The target is a bacterial HypC/HybG/HupF family hydrogenase formation chaperone.

Target sequence: MCLAIPGKLIAISQEHGLKMGSVDISGSVTRACLEYVPDIQVGQYTIVHAGFALKIIDEAEAAESMRVWNELLRAEAEERSARERR

Starting minibinder: MNDDPKFSAREARRYLREEFEIFRDMYLAEGLSAEKGLRLVRYFLSGFLEVNPGARRDVRRFERDFREFLRRQQ

The predicted pose of the binder on its target:
Amino acid sequence: MCLAIPGKLIAISQEHGLKMGSVDISGSVTRACLEYVPDIQVGQYTIVHAGFALKIIDEAEAAESMRVWNELLRAEAEERSARERR
Amino acid sequence: MNDDPKFSAREARRYLREEFEIFRDMYLAEGLSAEKGLRLVRYFLSGFLEVNPGARRDVRRFERDFREFLRRQQ
């Protein structure tokens, strides 16, 4: 199943008749459709899946999800680095 | 991000079947109009097909099935 990715909404715009957002995920900004969370505001955290923001989460939930994500990314980077040193 | 992995045809079909349930459930939960619901699905499918051009048949099936689902709701 897809792993939900937490991020902070930093901008809102309209694109092709859809409410879209710029979501900061660990320093990288990606676009996500906001039509499933019409009440979201800049500064709030959300879970992104398949190019959509699916729900508004609080800061504690975002921090926990980000901790899990950072652990996965660190493990992946360590595997890549080990492979490259060979 | 935009580095999502490409799927094999079998993987794409399985993934799309799982995603269909999510889009159906989100449509019902949010009370969207049929027009809005289809627009969001088409946005998703357009992006998916760009990364997975070999999944065109499964993408068309997804949209057809979602349109039928919408018809039953109206």
């Amino acid at each position: 199943m897809c792993l939900a990715i937490p991020g902070k909404l930093i901008a809102i715009s309209q694109e092709h008749g859809l409410k879209m957002g710029s979501v900061d995920i660990s320093g990288s900004v990606t676009r996500a459709c906001l039509e499933y969370v019409p009440d979201i505001q800049v500064g709030q955290y959300t879970i992104v899946h398949a190019g959509f923001a699916l729900k508004i989460i609080d800061e504690a939930e975002a921090a926990e999800s980000m901790r899990v994500w950072n652990e996965l990314l660190r493990a992946e980077a360590e595997e890549r680095s080990a492979r490259e040193r060979r | 991000m935009n580095d999502d992995p490409k799927f094999s045809a079998r993987e794409a079909r399985r993934y799309l079947r799982e995603e269909f349930e999510i889009f159906r459930d989100m449509y019902l939960a949010e009370g969207l109009s049929a027009e809005k619901g289809l627009r969001l699905v088409r946005y998703f499918l357009s992006g998916f097909l760009e990364v997975n051009p070999g999944a065109r048949r499964d993408v068309r099936r997804f949209e057809r099935d979602f349109r039928e689902f919408l018809r039953r709701q109206q």

All structures and binding effects were evaluated in silico rather than measured.

## Variant 1: L32H

Binder Leu32, in the loop between helices 1 and 2, rested against target Tyr36. Histidine there was predicted to be beneficial, and this variant became the parent. His32 kept the Tyr36 contact, while binder Ile22 eased away from target His49. A polar ring may suit this spot beside a tyrosine, but the contacts did not explain the gain.

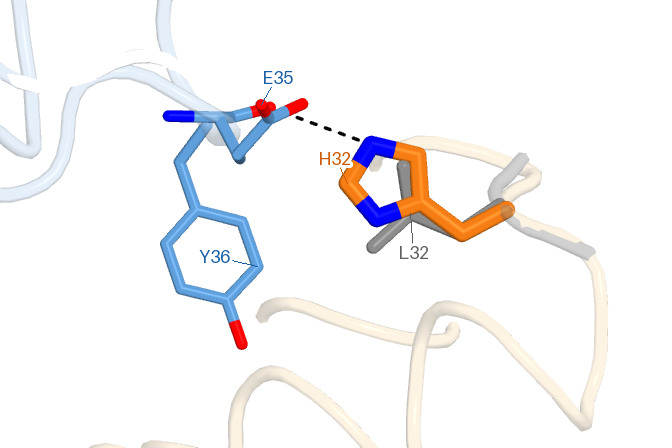
L32H beside target Glu35 and Tyr36, with the old side chain in gray, the new one in orange and target residues in blue. Throughout, dashed lines are the polar contacts of just the one model drawn; the discussion ignores those that don't recur across predictions.

## Variant 2: F23M

Phe23, on binder helix 1, touched target Tyr36 and Phe52. Predicted affinity was higher with methionine, which was carried forward. Met23 touched only Phe52. Elsewhere, binder Tyr43 gained a hydrogen bond to the target Gly51 backbone, while binder Tyr15 and Glu19 lost some packing. The slimmer, more flexible side chain may have let the helices settle differently.

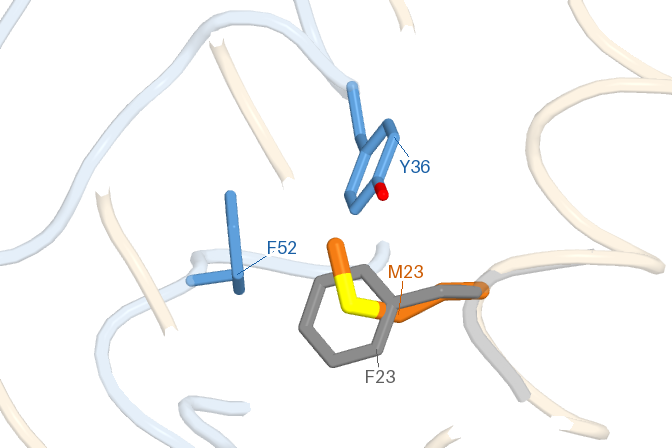
F23M with target Tyr36 and Phe52.

## Variant 3: K36T

Lys36, on binder helix 2, lay against target Glu35 and formed a salt bridge with it. The threonine variant was predicted to bind worse and was dropped. Thr36 made no lasting target contact. Losing the charge pair may have contributed, as may threonine's low helix propensity.

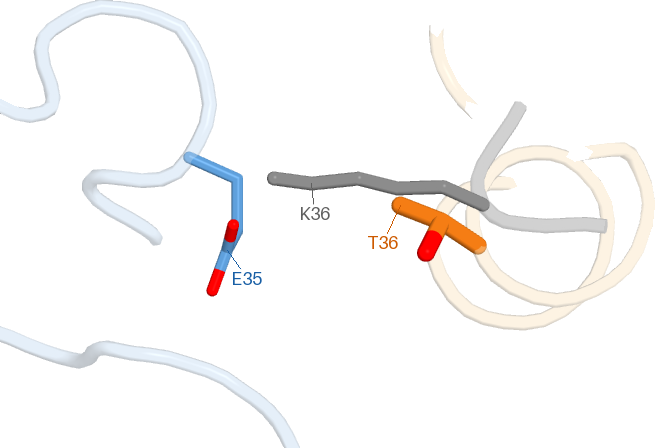
K36T with target Glu35.

## Variant 4: M26F+Y43W

Binder Met26, on helix 1, touched target Tyr36. Binder Tyr43, on helix 2, sat among target Leu18, Met20, Cys33, Gly51 and Phe52. The predicted effect of the pair was strongly negative, so the parent stayed.

Phe26 still met Tyr36, and Trp43 kept the Gly51 hydrogen bond but traded Leu18 for target Arg31. Binder His32 and Leu40 both lost Tyr36, although binder Arg39 gained target His16. The larger rings probably shifted the interface, but neither was tested alone.

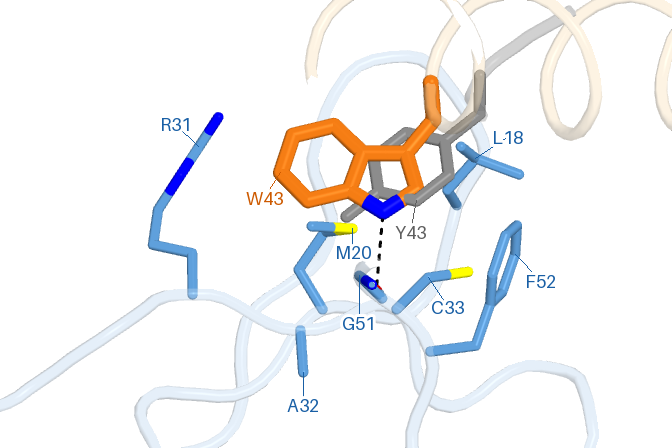
Y43W among target Leu18, Met20, Arg31, Cys33, Gly51 and Phe52.

## Variant 5: K36I+L40R

On binder helix 2, Lys36 paired with target Glu35, and Leu40 nestled against target Glu35, Tyr36 and Phe52. Predicted affinity was far lower, and the variant was set aside. No reliable binding mode emerged, so new contacts could not be assigned. Putting a charge into leucine's largely aromatic surroundings was a plausible cause, though removing the lysine could also have mattered.

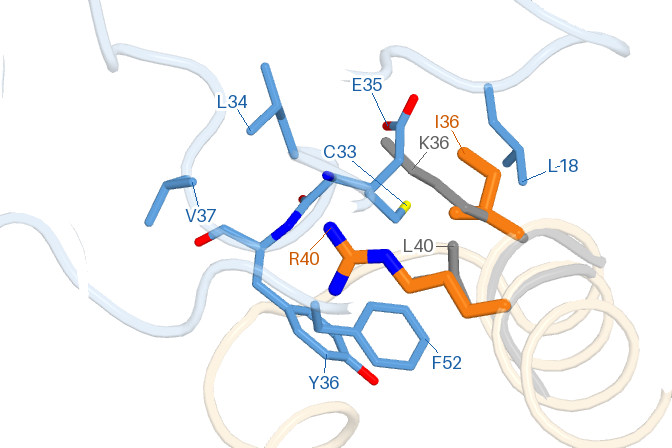
K36I+L40R laid onto the parent's pose, near target Leu18, Glu35, Tyr36 and Phe52.

## Variant 6: L40D

This substitution changed only binder Leu40, the neighbor of target Glu35, Tyr36 and Phe52. It was predicted to be highly deleterious, and leucine stayed. The binder could not be placed on the target with any certainty. Aspartate likely removed hydrophobic packing while introducing a charge that was costly to bury and repelled by Glu35.

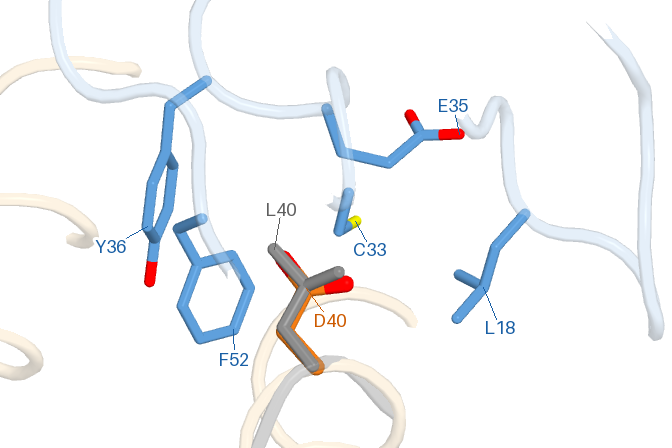
L40D laid onto the parent's pose, near target Leu18, Cys33, Glu35, Tyr36 and Phe52.

## Variant 7: Y15Q+Y43L

Binder Tyr15, on helix 1, only grazed target His49 and Ala50, whereas binder Tyr43 covered the patch around target Met20 and Phe52 and bonded to the Gly51 backbone. The variant was predicted to bind much worse and was not kept. Its modelled placement was uncertain. Leucine has neither tyrosine's reach nor its hydroxyl, making position 43 the likelier cause, although it was not isolated.

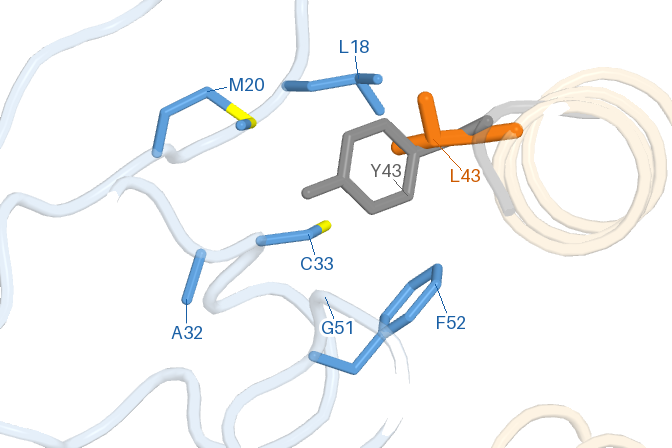
Y43L with target Leu18, Met20, Cys33, Gly51 and Phe52.

## Variant 8: P5I+R39A

Pro5, in the binder's N-terminal loop, had no persistent target contact, and Arg39 on helix 2 leaned on target Leu18. The pair was predicted to be neutral, leaving the parent unchanged. Ile5 stayed off the target and Ala39 merely brushed Leu18, suggesting that the arginine's packing added little.

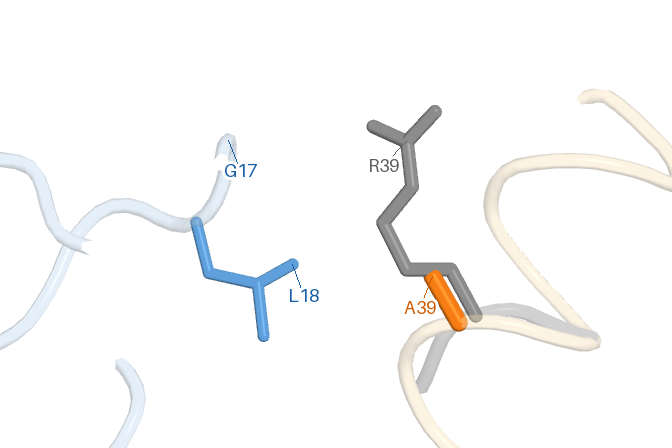
R39A with target Gly17 and Leu18.

## Variant 9: D3F+D4F

Neither Asp3 nor Asp4, in the binder's N-terminal loop, engaged the target consistently. The predicted effect of two phenylalanines was positive, and the variant became the parent.

Phe3 spread across target Ile25, Thr30, Val48, Ala50 and Gly51, and Phe4 touched Ala50. Binder Met1 also reached Ile25 and hydrogen-bonded through its backbone to Thr30, while binder Leu40 picked up target Leu18. Exchanging charges for hydrophobic groups probably let the loop cover this mostly nonpolar patch.

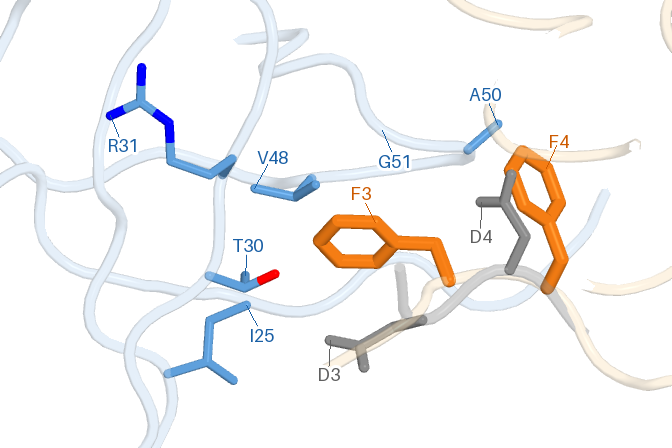
D3F+D4F with target Ile25, Thr30, Val48, Ala50 and Gly51.

## Variant 10: Y15R+E19K

On this parent's helix 1, Tyr15 touched target Cys2, and Glu19 lay against target His49 and hydrogen-bonded to it. Predicted affinity fell, so neither substitution was kept.

Arg15 scarcely reached target Met1, and Lys19 only skimmed target Ala50. Binder Met23 and Leu40 also lost target Phe52, and binder Phe44 lost Ala50. Unlike glutamate, lysine's charged side chain cannot accept a hydrogen bond from histidine, which may have loosened the neighboring packing, though Y15R could share the blame.

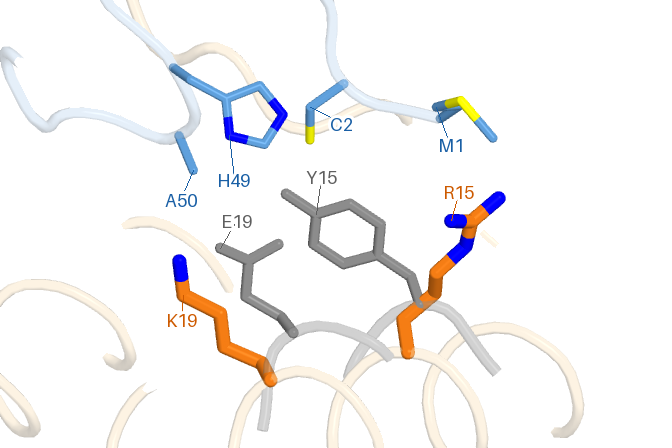
Y15R+E19K with target Met1, Cys2, His49 and Ala50.

## Variant 11: F3Q+H32R

Binder Phe3 covered the patch around target Ile25 and Val48, and binder His32 touched target Tyr36. Together the substitutions were predicted to be deleterious, and the parent stood.

Gln3 hydrogen-bonded to target Thr30 and the Gly51 backbone but gave up most of the packing. Arg32 left Tyr36 for a salt bridge with target Glu35 and a hydrogen bond to its backbone, while binder Lys36 stopped packing there. The new polar bonds apparently did not repay the lost packing, perhaps because they had to compete with water.

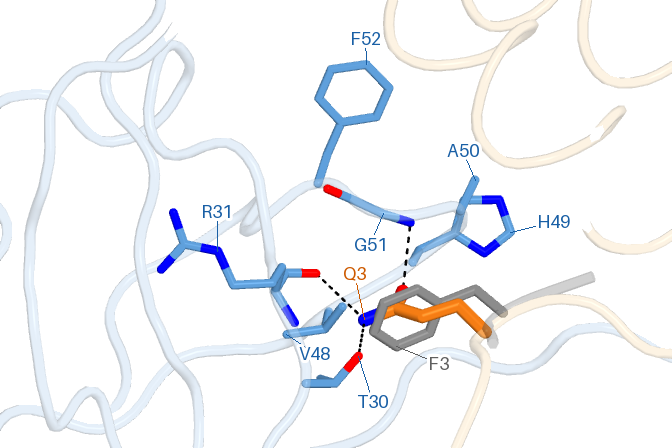
F3Q with target Thr30, Val48, Ala50 and Gly51.

## Variant 12: F4Y+R39M

Binder Phe4 contacted target Ala50, and binder Arg39 lay along target Gly17 and Leu18. Predicted affinity was essentially unchanged, and the parent was retained. Tyr4 and Met39 reproduced those contacts. As with alanine earlier, position 39 did not seem to need its charge.

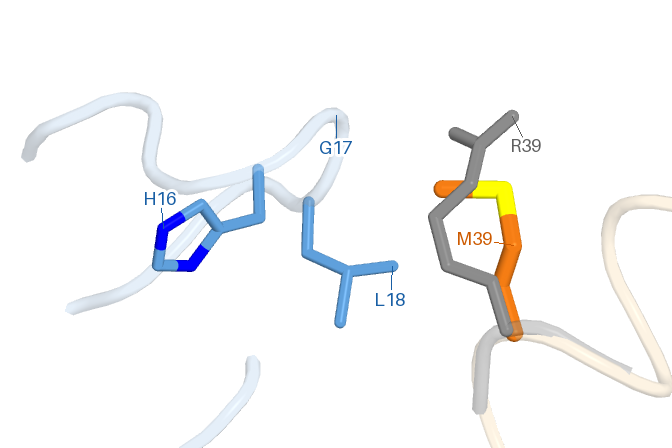
R39M with target His16, Gly17 and Leu18.

## Variant 13: E30K+K36A

Glu30, on binder helix 1, touched target Tyr36, while binder Lys36 held its salt bridge to target Glu35. The combination was predicted to be neutral and was not adopted.

Lys30 kept the Tyr36 contact and added a hydrogen bond to its backbone, but Ala36 lost touch with the target. The contrast with K36T could mean that Lys30 compensated, or that the salt bridge mattered little and alanine suited the helix better than threonine.

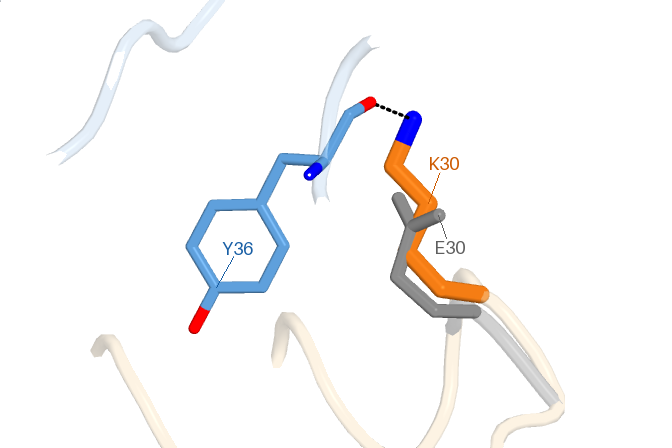
E30K with target Tyr36.

## Variant 14: M1L

Binder Met1 touched target Ile25, and its backbone hydrogen-bonded to target Thr30. With leucine, the design was predicted to bind about as well, so methionine stayed. Leu1 kept the packing without the hydrogen bond, which suggested that the bond was dispensable.

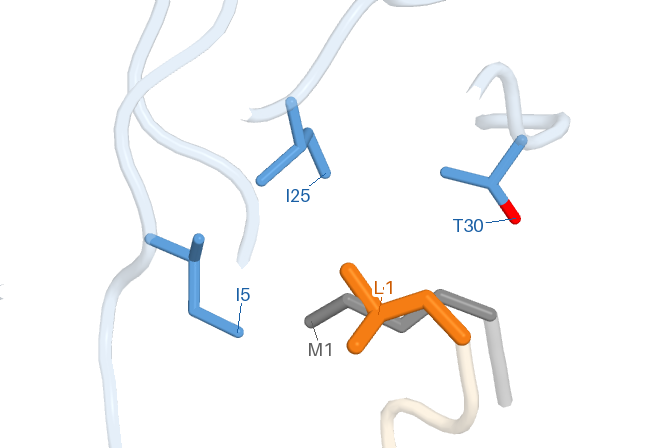
M1L with target Ile5, Ile25 and Thr30.

## Variant 15: I22F+E30T

On binder helix 1, Ile22 hardly reached target His49, and Glu30 rested on target Tyr36. This pair was predicted to be beneficial and was carried forward.

Phe22 spanned target Tyr36, His49 and Leu54, while binder Thr30 kept the Tyr36 contact. Binder His32 also gained target Glu35, and binder Lys36 gained target Leu18. The ring plausibly filled space that isoleucine had left open, although a contribution from E30T could not be excluded.

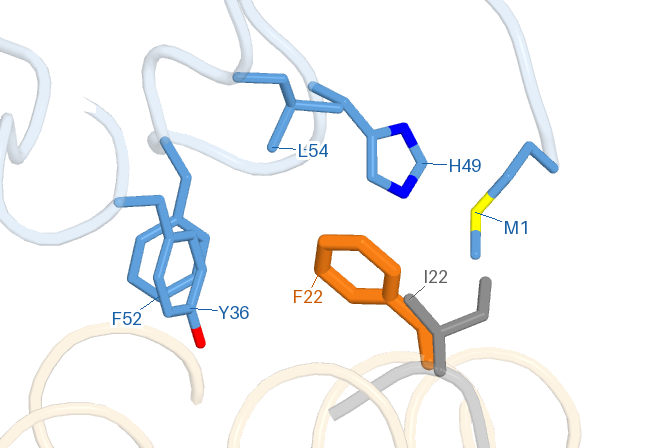
I22F with target Tyr36, His49, Phe52 and Leu54.

## Variant 16: F3V

Binder Phe3 lay across target Ile25, Thr30, Val48, Ala50 and Gly51. Valine made little difference to predicted affinity, and the parent was kept. Val3 touched only Ala50 and Gly51, and binder Phe22, Lys36 and Arg39 each lost some packing. The contacts did not explain this tolerance, but a smaller hydrophobic residue may be enough here.

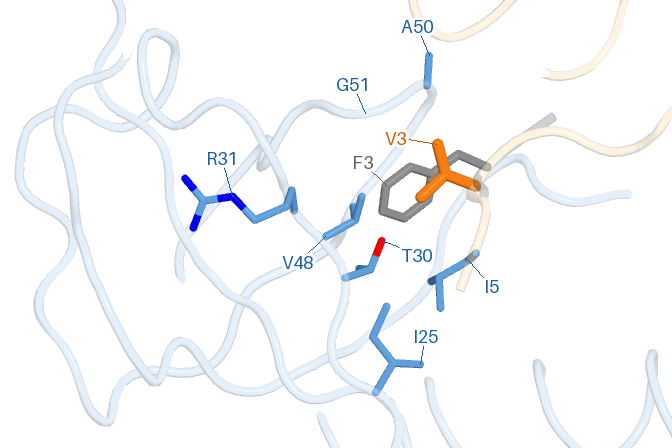
F3V with target Ile25, Thr30, Val48, Ala50 and Gly51.

## The best design and what the predictions favor

Variant 15, carrying D3F+D4F+I22F+F23M+E30T+L32H, was the best overall. It was predicted to bind far better than the starting design, with a confidently modelled interface.

Final sequence: MNFFPKFSAREARRYLREEFEFMRDMYLATGHSAEKGLRLVRYFLSGFLEVNPGARRDVRRFERDFREFLRRQQ

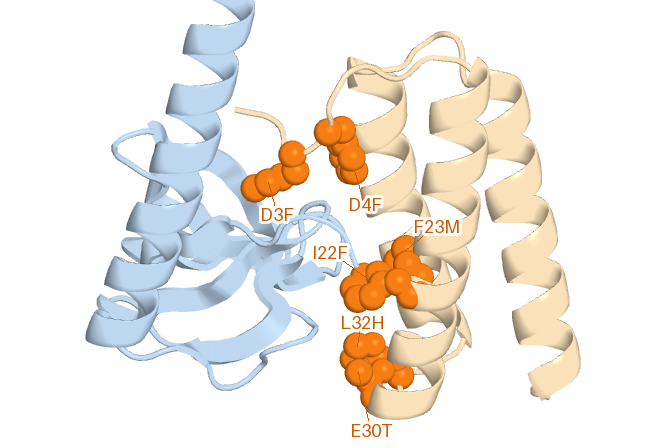
The final complex, with the target in pale blue, the binder in pale orange and side chains that differ from the start as orange spheres.

The predictions favor a hydrophobic core around target Phe52, supplied by binder Met23, Leu40, Tyr43 and Phe44. Leucine suits position 40, and tyrosine at 43 combines broad packing with hydrogen bonds to the target backbone at Cys33 and Gly51. Around target Tyr36, they favor binder Phe22, Met26 and His32. At the edges, binder Glu19 offers a hydrogen bond to target His49, and binder Lys36 a possibly replaceable salt bridge to target Glu35. Hydrophobic residues at binder positions 3 and 4 extend the interface over target Ala50 and Gly51, while binder positions 1, 30 and 39 appear tolerant.

The predictions argue against charge at binder position 40 and threonine at 36. On the less direct evidence of paired substitutions, they also disfavor enlarging 26 and 43 together, shrinking 43, reversing the charge at 19, and trading the packing at 3 and 32 for polar bonds.